# Side-chain replacements in a minibinder against a bacterial peptidyl-prolyl cis-trans isomerase

The starting design is a helical minibinder of 64 residues that rests its first and third helices against a bacterial peptidyl-prolyl cis-trans isomerase. All structures and effects on binding described here are computed predictions, not measurements.

Target sequence: MVAELFAADAPNTVNNFVFLANDGFYDDVIFHRVISGFMIQGGDPTGTGRGGPGYRFNDEPVTRPYDRGTLAMANAGPNTNGSQFFIMHADYPLPPNYTIFGKLTSGEDVVDAIAGAQTGANDRPVDPVAISGVTIAES

Starting binder sequence: SKRDAQIDALVMRAALTNEEFSDEEFEAMMDFLRRQRRATRSRTVARAIDRIYESLKRRYKARQ

Co-folded model of the target and the binder:
Amino acid sequence: MVAELFAADAPNTVNNFVFLANDGFYDDVIFHRVISGFMIQGGDPTGTGRGGPGYRFNDEPVTRPYDRGTLAMANAGPNTNGSQFFIMHADYPLPPNYTIFGKLTSGEDVVDAIAGAQTGANDRPVDPVAISGVTIAES
Amino acid sequence: SKRDAQIDALVMRAALTNEEFSDEEFEAMMDFLRRQRRATRSRTVARAIDRIYESLKRRYKARQ
């Protein structure tokens, strides 16, 4: 899958994602929570849903809808962004509490395949699905 | 401010974390989701509501 990142909308969030991606932070990281028809969530290198990069940073204003293919930061309340993010599987009117930092330009079918995985406790895929790597390209 | 906005935020936090929630929080979230399910005109949003509802219900029952 390929995503456009919204550096003008969420410069700090995009810088964080780019830094972690270039550091290899997301390599082999799973989607630890999948709710078909809603979203897929990953970006925690521990795979537990409680991990992050060891720091937190502030929310940025939400100026776009949470449409299918939107990339947004998961959090545990205001200004608690770390490394975890989710990709919308379908349009859903989330409250504007989750910084939007990108949108897929291709690979929505990959999201569909991940979202269709069999899940067990805590919506965790029975067979792990991992990010092999993230490549950053500037244009 | 609305109680619904607070409960909407609670539902989404519950859906995006493994944090525990009380019996009272569970009932408030389920009631909110049922009301949103009834109010939505979108089949796509309705399906998402149903999936979130079942996800939270499953987690609550697993703690019993």

On the binder's first helix, M12 lies against target Y92, L94, P95 and Y98, while L16 nestles among target M39, F86 and Y98. The backbone of binder residues 15 to 17 hydrogen-bonds to target R33. The third helix covers target Y92 and makes polar contacts with target S36 and D123. Each round modifies the parent sequence, meaning the best design so far, and is compared with it.

## Round 1: R to K at position 59

This replacement weakens predicted affinity for the target. Binder R59, on the third helix, holds a positive charge near target R33, and lysine preserves that unfavorable pairing. The contacts do not explain the decline, and the parent sequence stays.

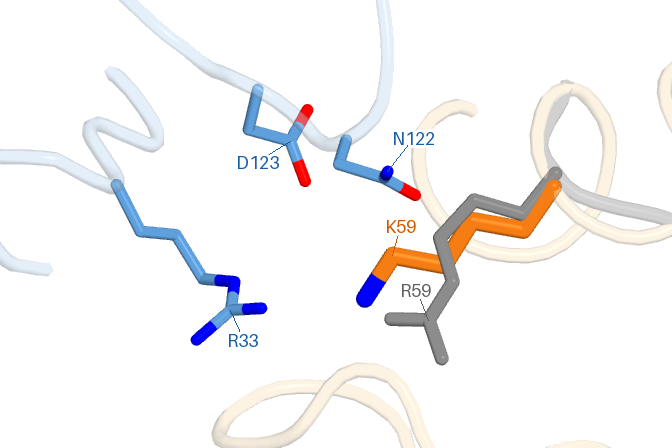
R to K at position 59, with the old side chain gray, the new one orange, and target R33, N122 and D123 blue. Throughout, dashed lines are the polar contacts of just the one model drawn; the text follows the consensus of the predictions, so the two can differ.

## Round 2: D to S at position 8 and R to Q at position 13

The variant is predicted to associate far less readily than the parent sequence. On the first helix, D8 originally rests against target P95, while R13 lies along target A76 and hydrogen-bonds to its backbone. The shorter side chains may lose these contacts, but the variant cannot be placed reliably, and neither replacement is kept.

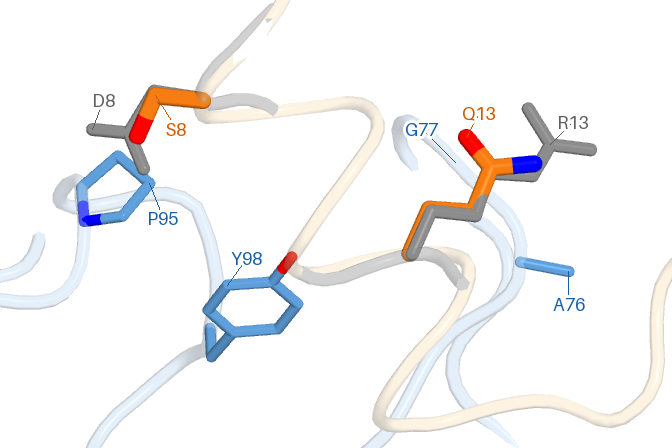
D to S at position 8 and R to Q at position 13, near target A76, G77, P95 and Y98.

## Round 3: R to N at position 51, E to A at position 54 and K to E at position 61

By the model's reckoning, this variant is a stronger binder, and it becomes the parent sequence. Of the contacts between binder R51 and target S36, the compact N51 retains only the hydrogen bond to the backbone. Binder R47 now hydrogen-bonds to S36 and lies against target G37, perhaps using vacated space. Binder M12 gains target F38, while I49 leaves target Y92.

Positions 54 and 61, also on the third helix, make no lasting target contact before or after. The gain cannot be assigned to any one replacement.

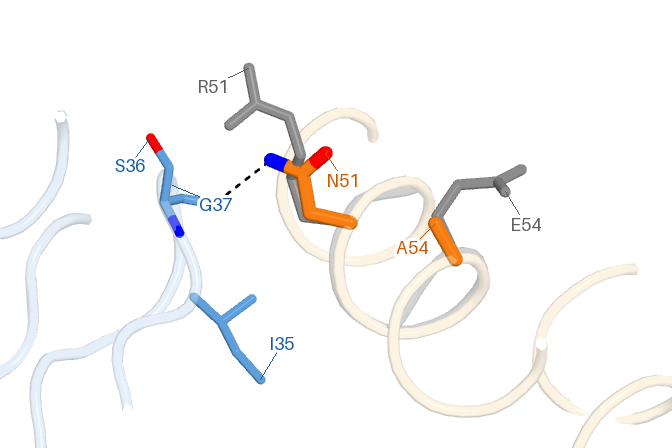
R to N at position 51 and E to A at position 54, with target I35, S36 and G37.

## Round 4: M to F at position 12 and T to K at position 44

This pair is computed to be strongly affinity-reducing and is dropped. Binder F12 meets the same hydrophobic patch as methionine. On the third helix, position 44 trades glancing contact with target A90 and D91 for a brush with G37, and binder I49 returns to target Y92. A rigid aromatic ring may fit the patch poorly, although the added charge could also be responsible.

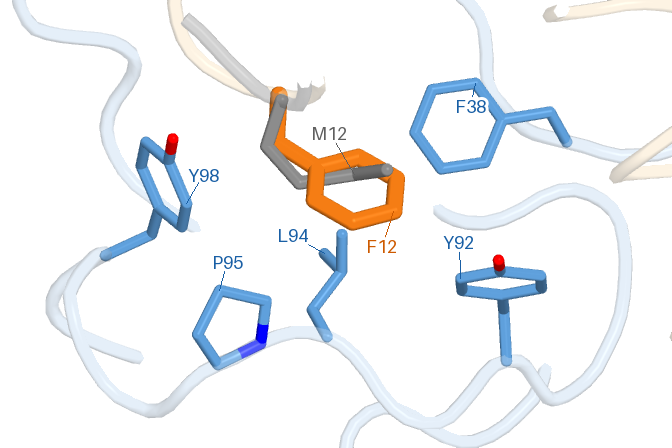
M to F at position 12, among target F38, Y92, L94, P95 and Y98.

## Round 5: T to Q at position 44

The modelled interaction is essentially undisturbed by this replacement. Binder Q44 still grazes target A90 and D91, now with G37, and binder A48 gains target F38. This peripheral position appears to tolerate a longer neutral side chain, but the parent sequence retains threonine.

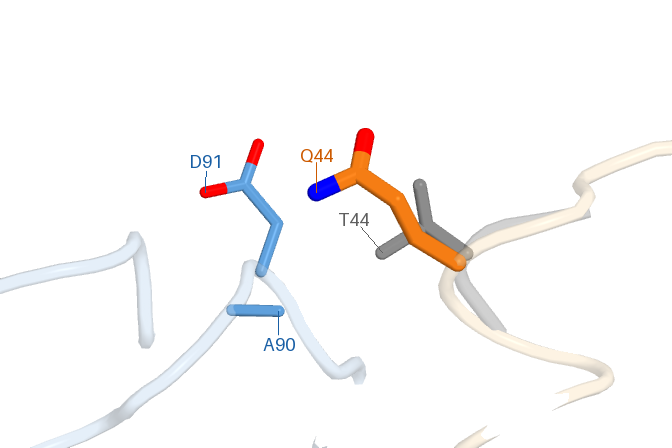
T to Q at position 44, beside target A90 and D91.

## Round 6: A to Q at position 9, R to I at position 13 and E to H at position 19

After these replacements, the binder is expected to bind much more loosely, and none is retained. In the parent sequence, A9 on the first helix skims target P95, N97 and Y98, and E19 in the following loop skims target A76. An isoleucine side chain cannot reproduce the hydrogen bond from binder R13 to A76. That is one plausible cause, though the variant has no dependable modelled position.

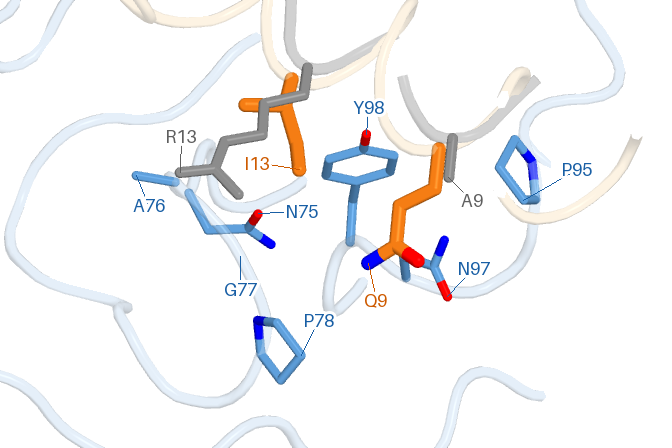
A to Q at position 9 and R to I at position 13, with target residues including A76, P95, N97 and Y98.

## Round 7: M to P at position 12 and L to F at position 16

Together these replacements greatly weaken predicted affinity, so the parent sequence stands. Binder P12 loses target F38 and Y92, and proline, lacking a backbone NH, may distort the first helix. F16 keeps the leucine contacts and adds target F38 and a backbone hydrogen bond to target R33. Binder T17 loses its own bond to R33 and settles against target A76. Either replacement could be disturbing this stretch.

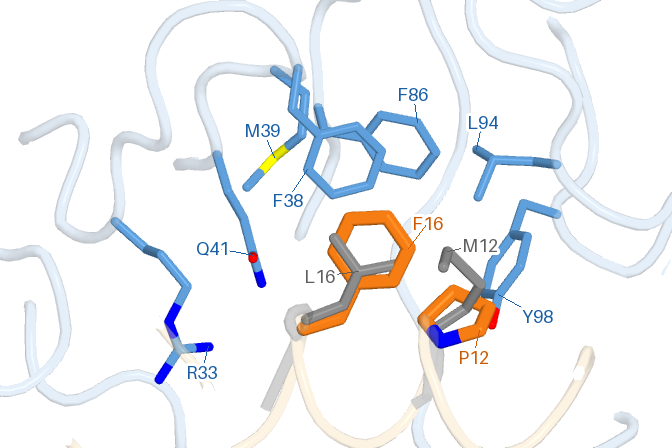
M to P at position 12 and L to F at position 16, with target residues including R33, F38, F86 and Y98.

## Round 8: A to L at position 9, V to I at position 45 and A to P at position 48

The variant is predicted to associate much less readily and is set aside. Binder A9 originally sits at the interface edge, while V45 and A48 on the third helix cover target Y92, with V45 also meeting P93. Proline could disrupt that helix, or the larger side chains could crowd the site. Without a trustworthy complex, these explanations remain open.

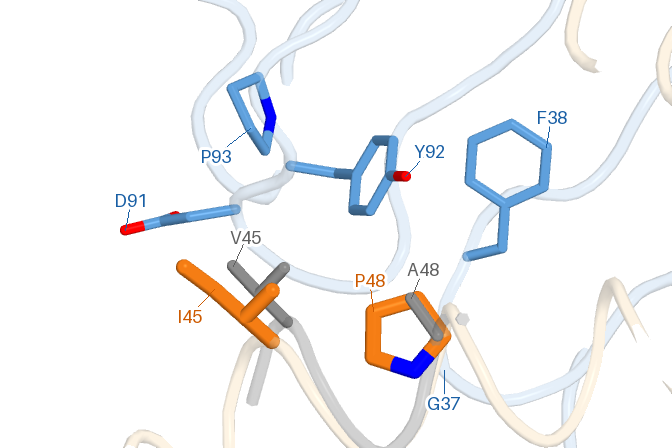
V to I at position 45 and A to P at position 48, near target G37, F38, D91, Y92 and P93.

## Round 9: A to V at position 15

The model rates this variant a stronger binder, making it the parent sequence. Binder V15, late in the first helix, keeps the backbone hydrogen bond to target R33. Around it, binder L16 exchanges target M39 for A74, T17 gains target A76, and A48 gains target F38, while M12 loses target Y92 and P95. The added hydrophobic bulk may help by reseating its neighbors.

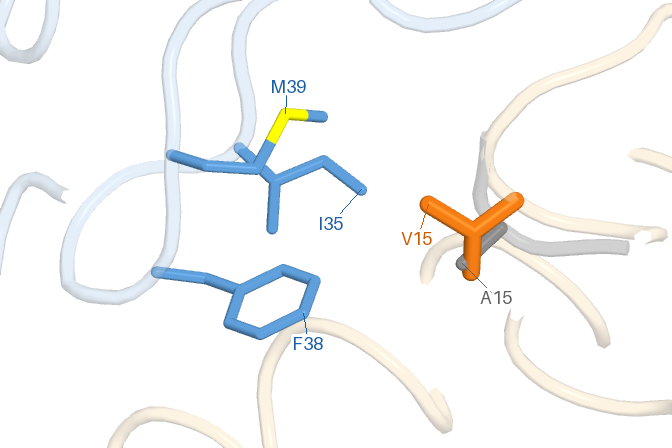
A to V at position 15, beside target I35, F38 and M39.

## Round 10: I to S at position 52

This replacement is predicted to be sharply affinity-reducing and is discarded. Binder I52, on the third helix, lies against target F38 and Y92, whereas the serine variant finds no reliable placement. A small polar side chain probably cannot cover these aromatic rings.

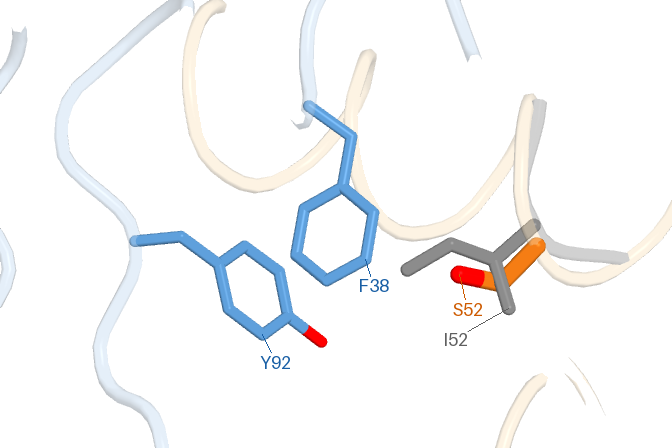
I to S at position 52, with the variant laid onto the earlier design's pose beside target F38 and Y92.

## Round 11: V to Y at position 15 and R to N at position 47

These replacements severely undermine the modelled interaction, and neither is kept. Tyrosine may be too large where the binder backbone approaches target R33, and asparagine may fall short of the contacts that R47 makes with target S36 and G37. The variant's placement is too uncertain to confirm either idea.

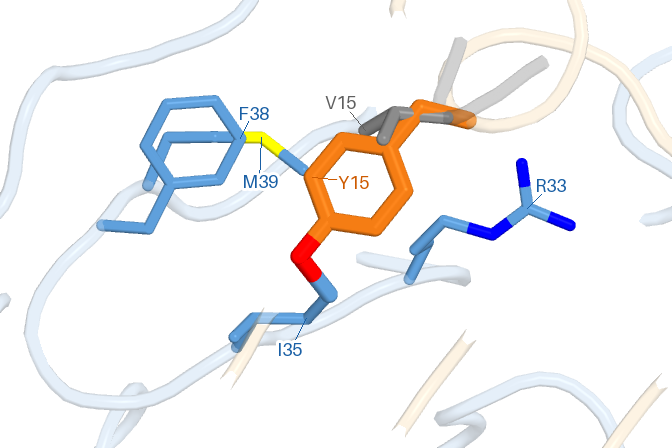
V to Y at position 15, near target R33, I35, F38 and M39.

## Round 12: M to I at position 12 and V to A at position 15

After this pair, the binder is expected to bind more tightly, and it becomes the parent sequence. Binder I12 keeps target L94 and Y98 and exchanges F38 for P95. A15 maintains the backbone bond to target R33, and the round 9 shifts at binder L16, T17 and A48 reverse.

Because alanine is restored, this design differs from the round 3 design only at position 12, which supports isoleucine over methionine. Its branched, less flexible side chain may fit the patch better.

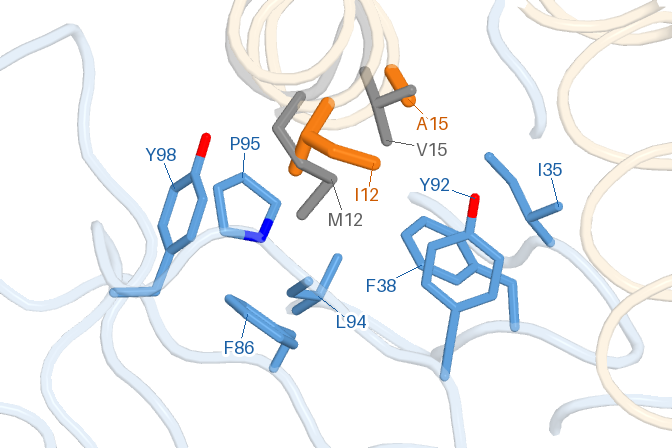
M to I at position 12 and V to A at position 15, with target residues including F38, L94, P95 and Y98.

## Round 13: T to D at position 17 and R to H at position 47

This combination markedly weakens predicted affinity and is dropped. In the binder loop, D17 loses the backbone bond to target R33 and only brushes N75 and A76. Binder L16 also loses its R33 bond, and R13 lets go of target A76. H47 merely grazes target S36 and G37, without the hydrogen bond that arginine makes.

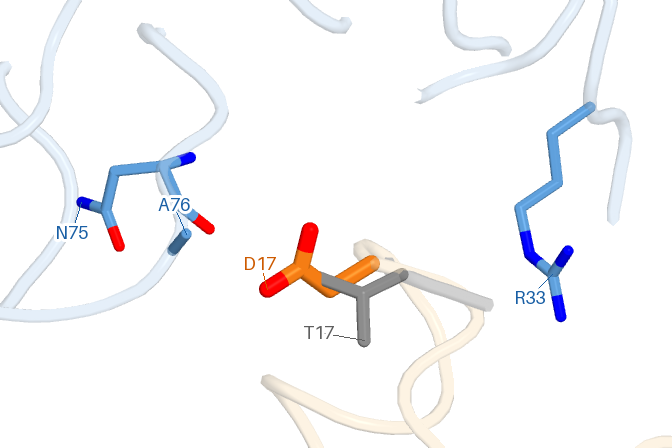
T to D at position 17, near target R33, N75 and A76.

## Round 14: R to H at position 47

This variant is predicted to associate about as readily as the parent sequence, which is retained. Binder H47 again gives up the hydrogen bond to target S36 and close contact with G37, so these appear dispensable. The loss in round 13 therefore points to D17, whose charge may displace the loop.

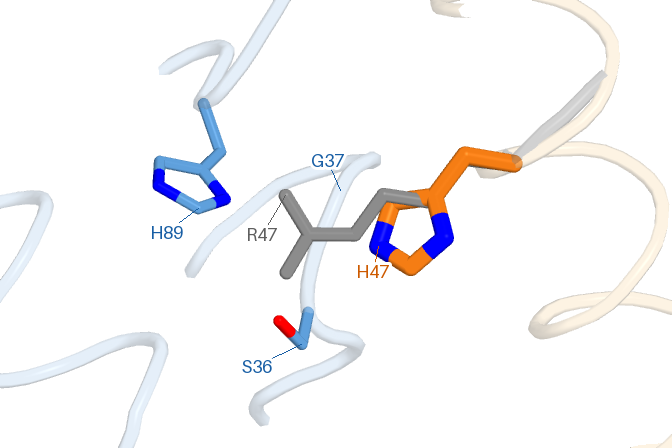
R to H at position 47, beside target S36, G37 and H89.

## Round 15: D to S at position 50

By the model's estimate, the variant is about as good a binder as the parent sequence. Neither side chain at this third-helix position steadily engages the target, which may explain why removing the charge matters little. D50 stays.

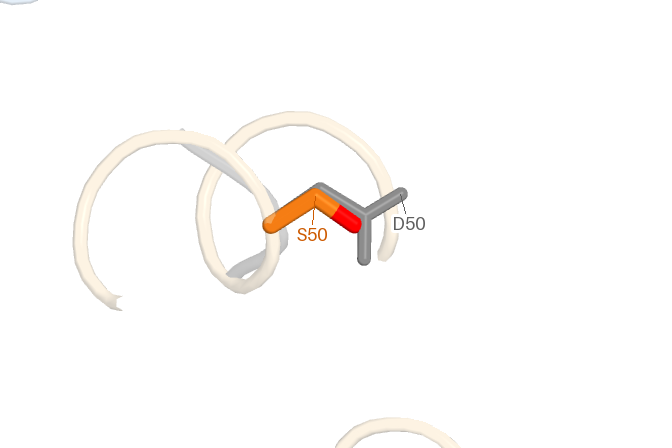
D to S at position 50, with no target residue near enough to be drawn.

## Round 16: R to Y at position 13 and L to M at position 16

The pair is computed to be affinity-reducing and is not adopted. Binder Y13 still rests on target A76 but lacks the hydrogen bond. M16 keeps the hydrophobic contacts and the backbone bond to target Q41, adds F38, and loses the bond to R33. The lost polar contacts may outweigh the extra packing.

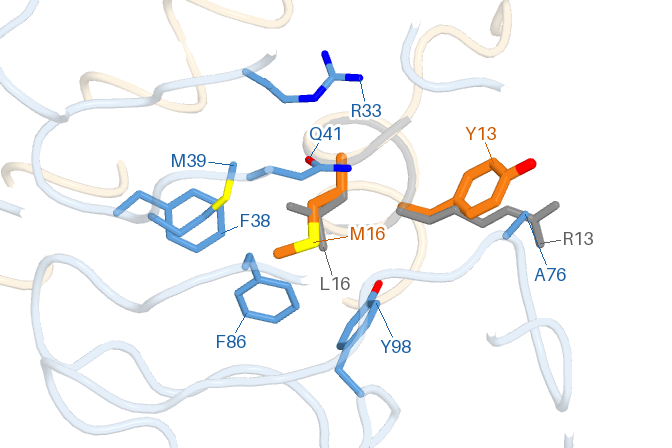
R to Y at position 13 and L to M at position 16, with target residues including R33, F38, Q41 and A76.

## The final design and the target's preferences

The best design comes from round 12 and is predicted to bind far better than the start. It carries I12, N51, A54 and E61.

Final binder sequence: SKRDAQIDALVIRAALTNEEFSDEEFEAMMDFLRRQRRATRSRTVARAIDNIYASLKRRYEARQ

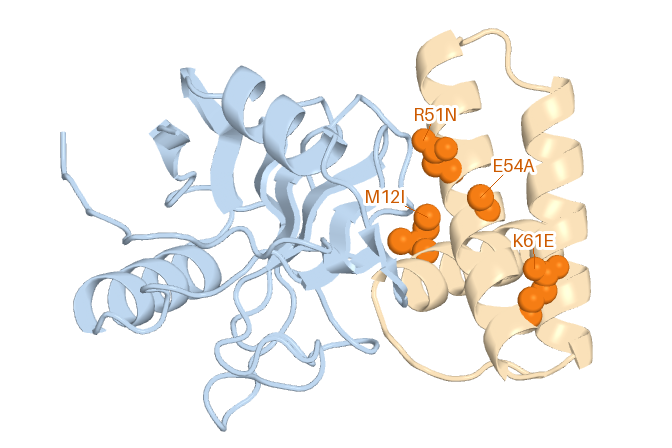
The final complex, with the target pale blue, the binder pale orange, and side chains that differ from the start as orange spheres.

The predictions favor medium-sized aliphatic side chains at the center of the interface: binder I12 on target L94, P95 and Y98, L16 against target M39, F86 and Y98, and I52 on target F38 and Y92. Binder V45 and A48 complete the cover over Y92. At position 15, both alanine and valine are accommodated.

Around this center, the favored design keeps binder R13 bonded to target A76, the backbone of residues 15 to 17 bonded to target R33, N51 at target S36, and S55 and R58 at target D123. Binder positions 44, 47 and 50 allow some variation.

The predictions argue most directly against serine at 52, aspartate at 17 and, less strongly, lysine at 59. Prolines in the contacting helices, aromatic residues at 12, 15 or 16, and loss of R13 also accompany weaker predicted binding, although each appears only alongside other replacements.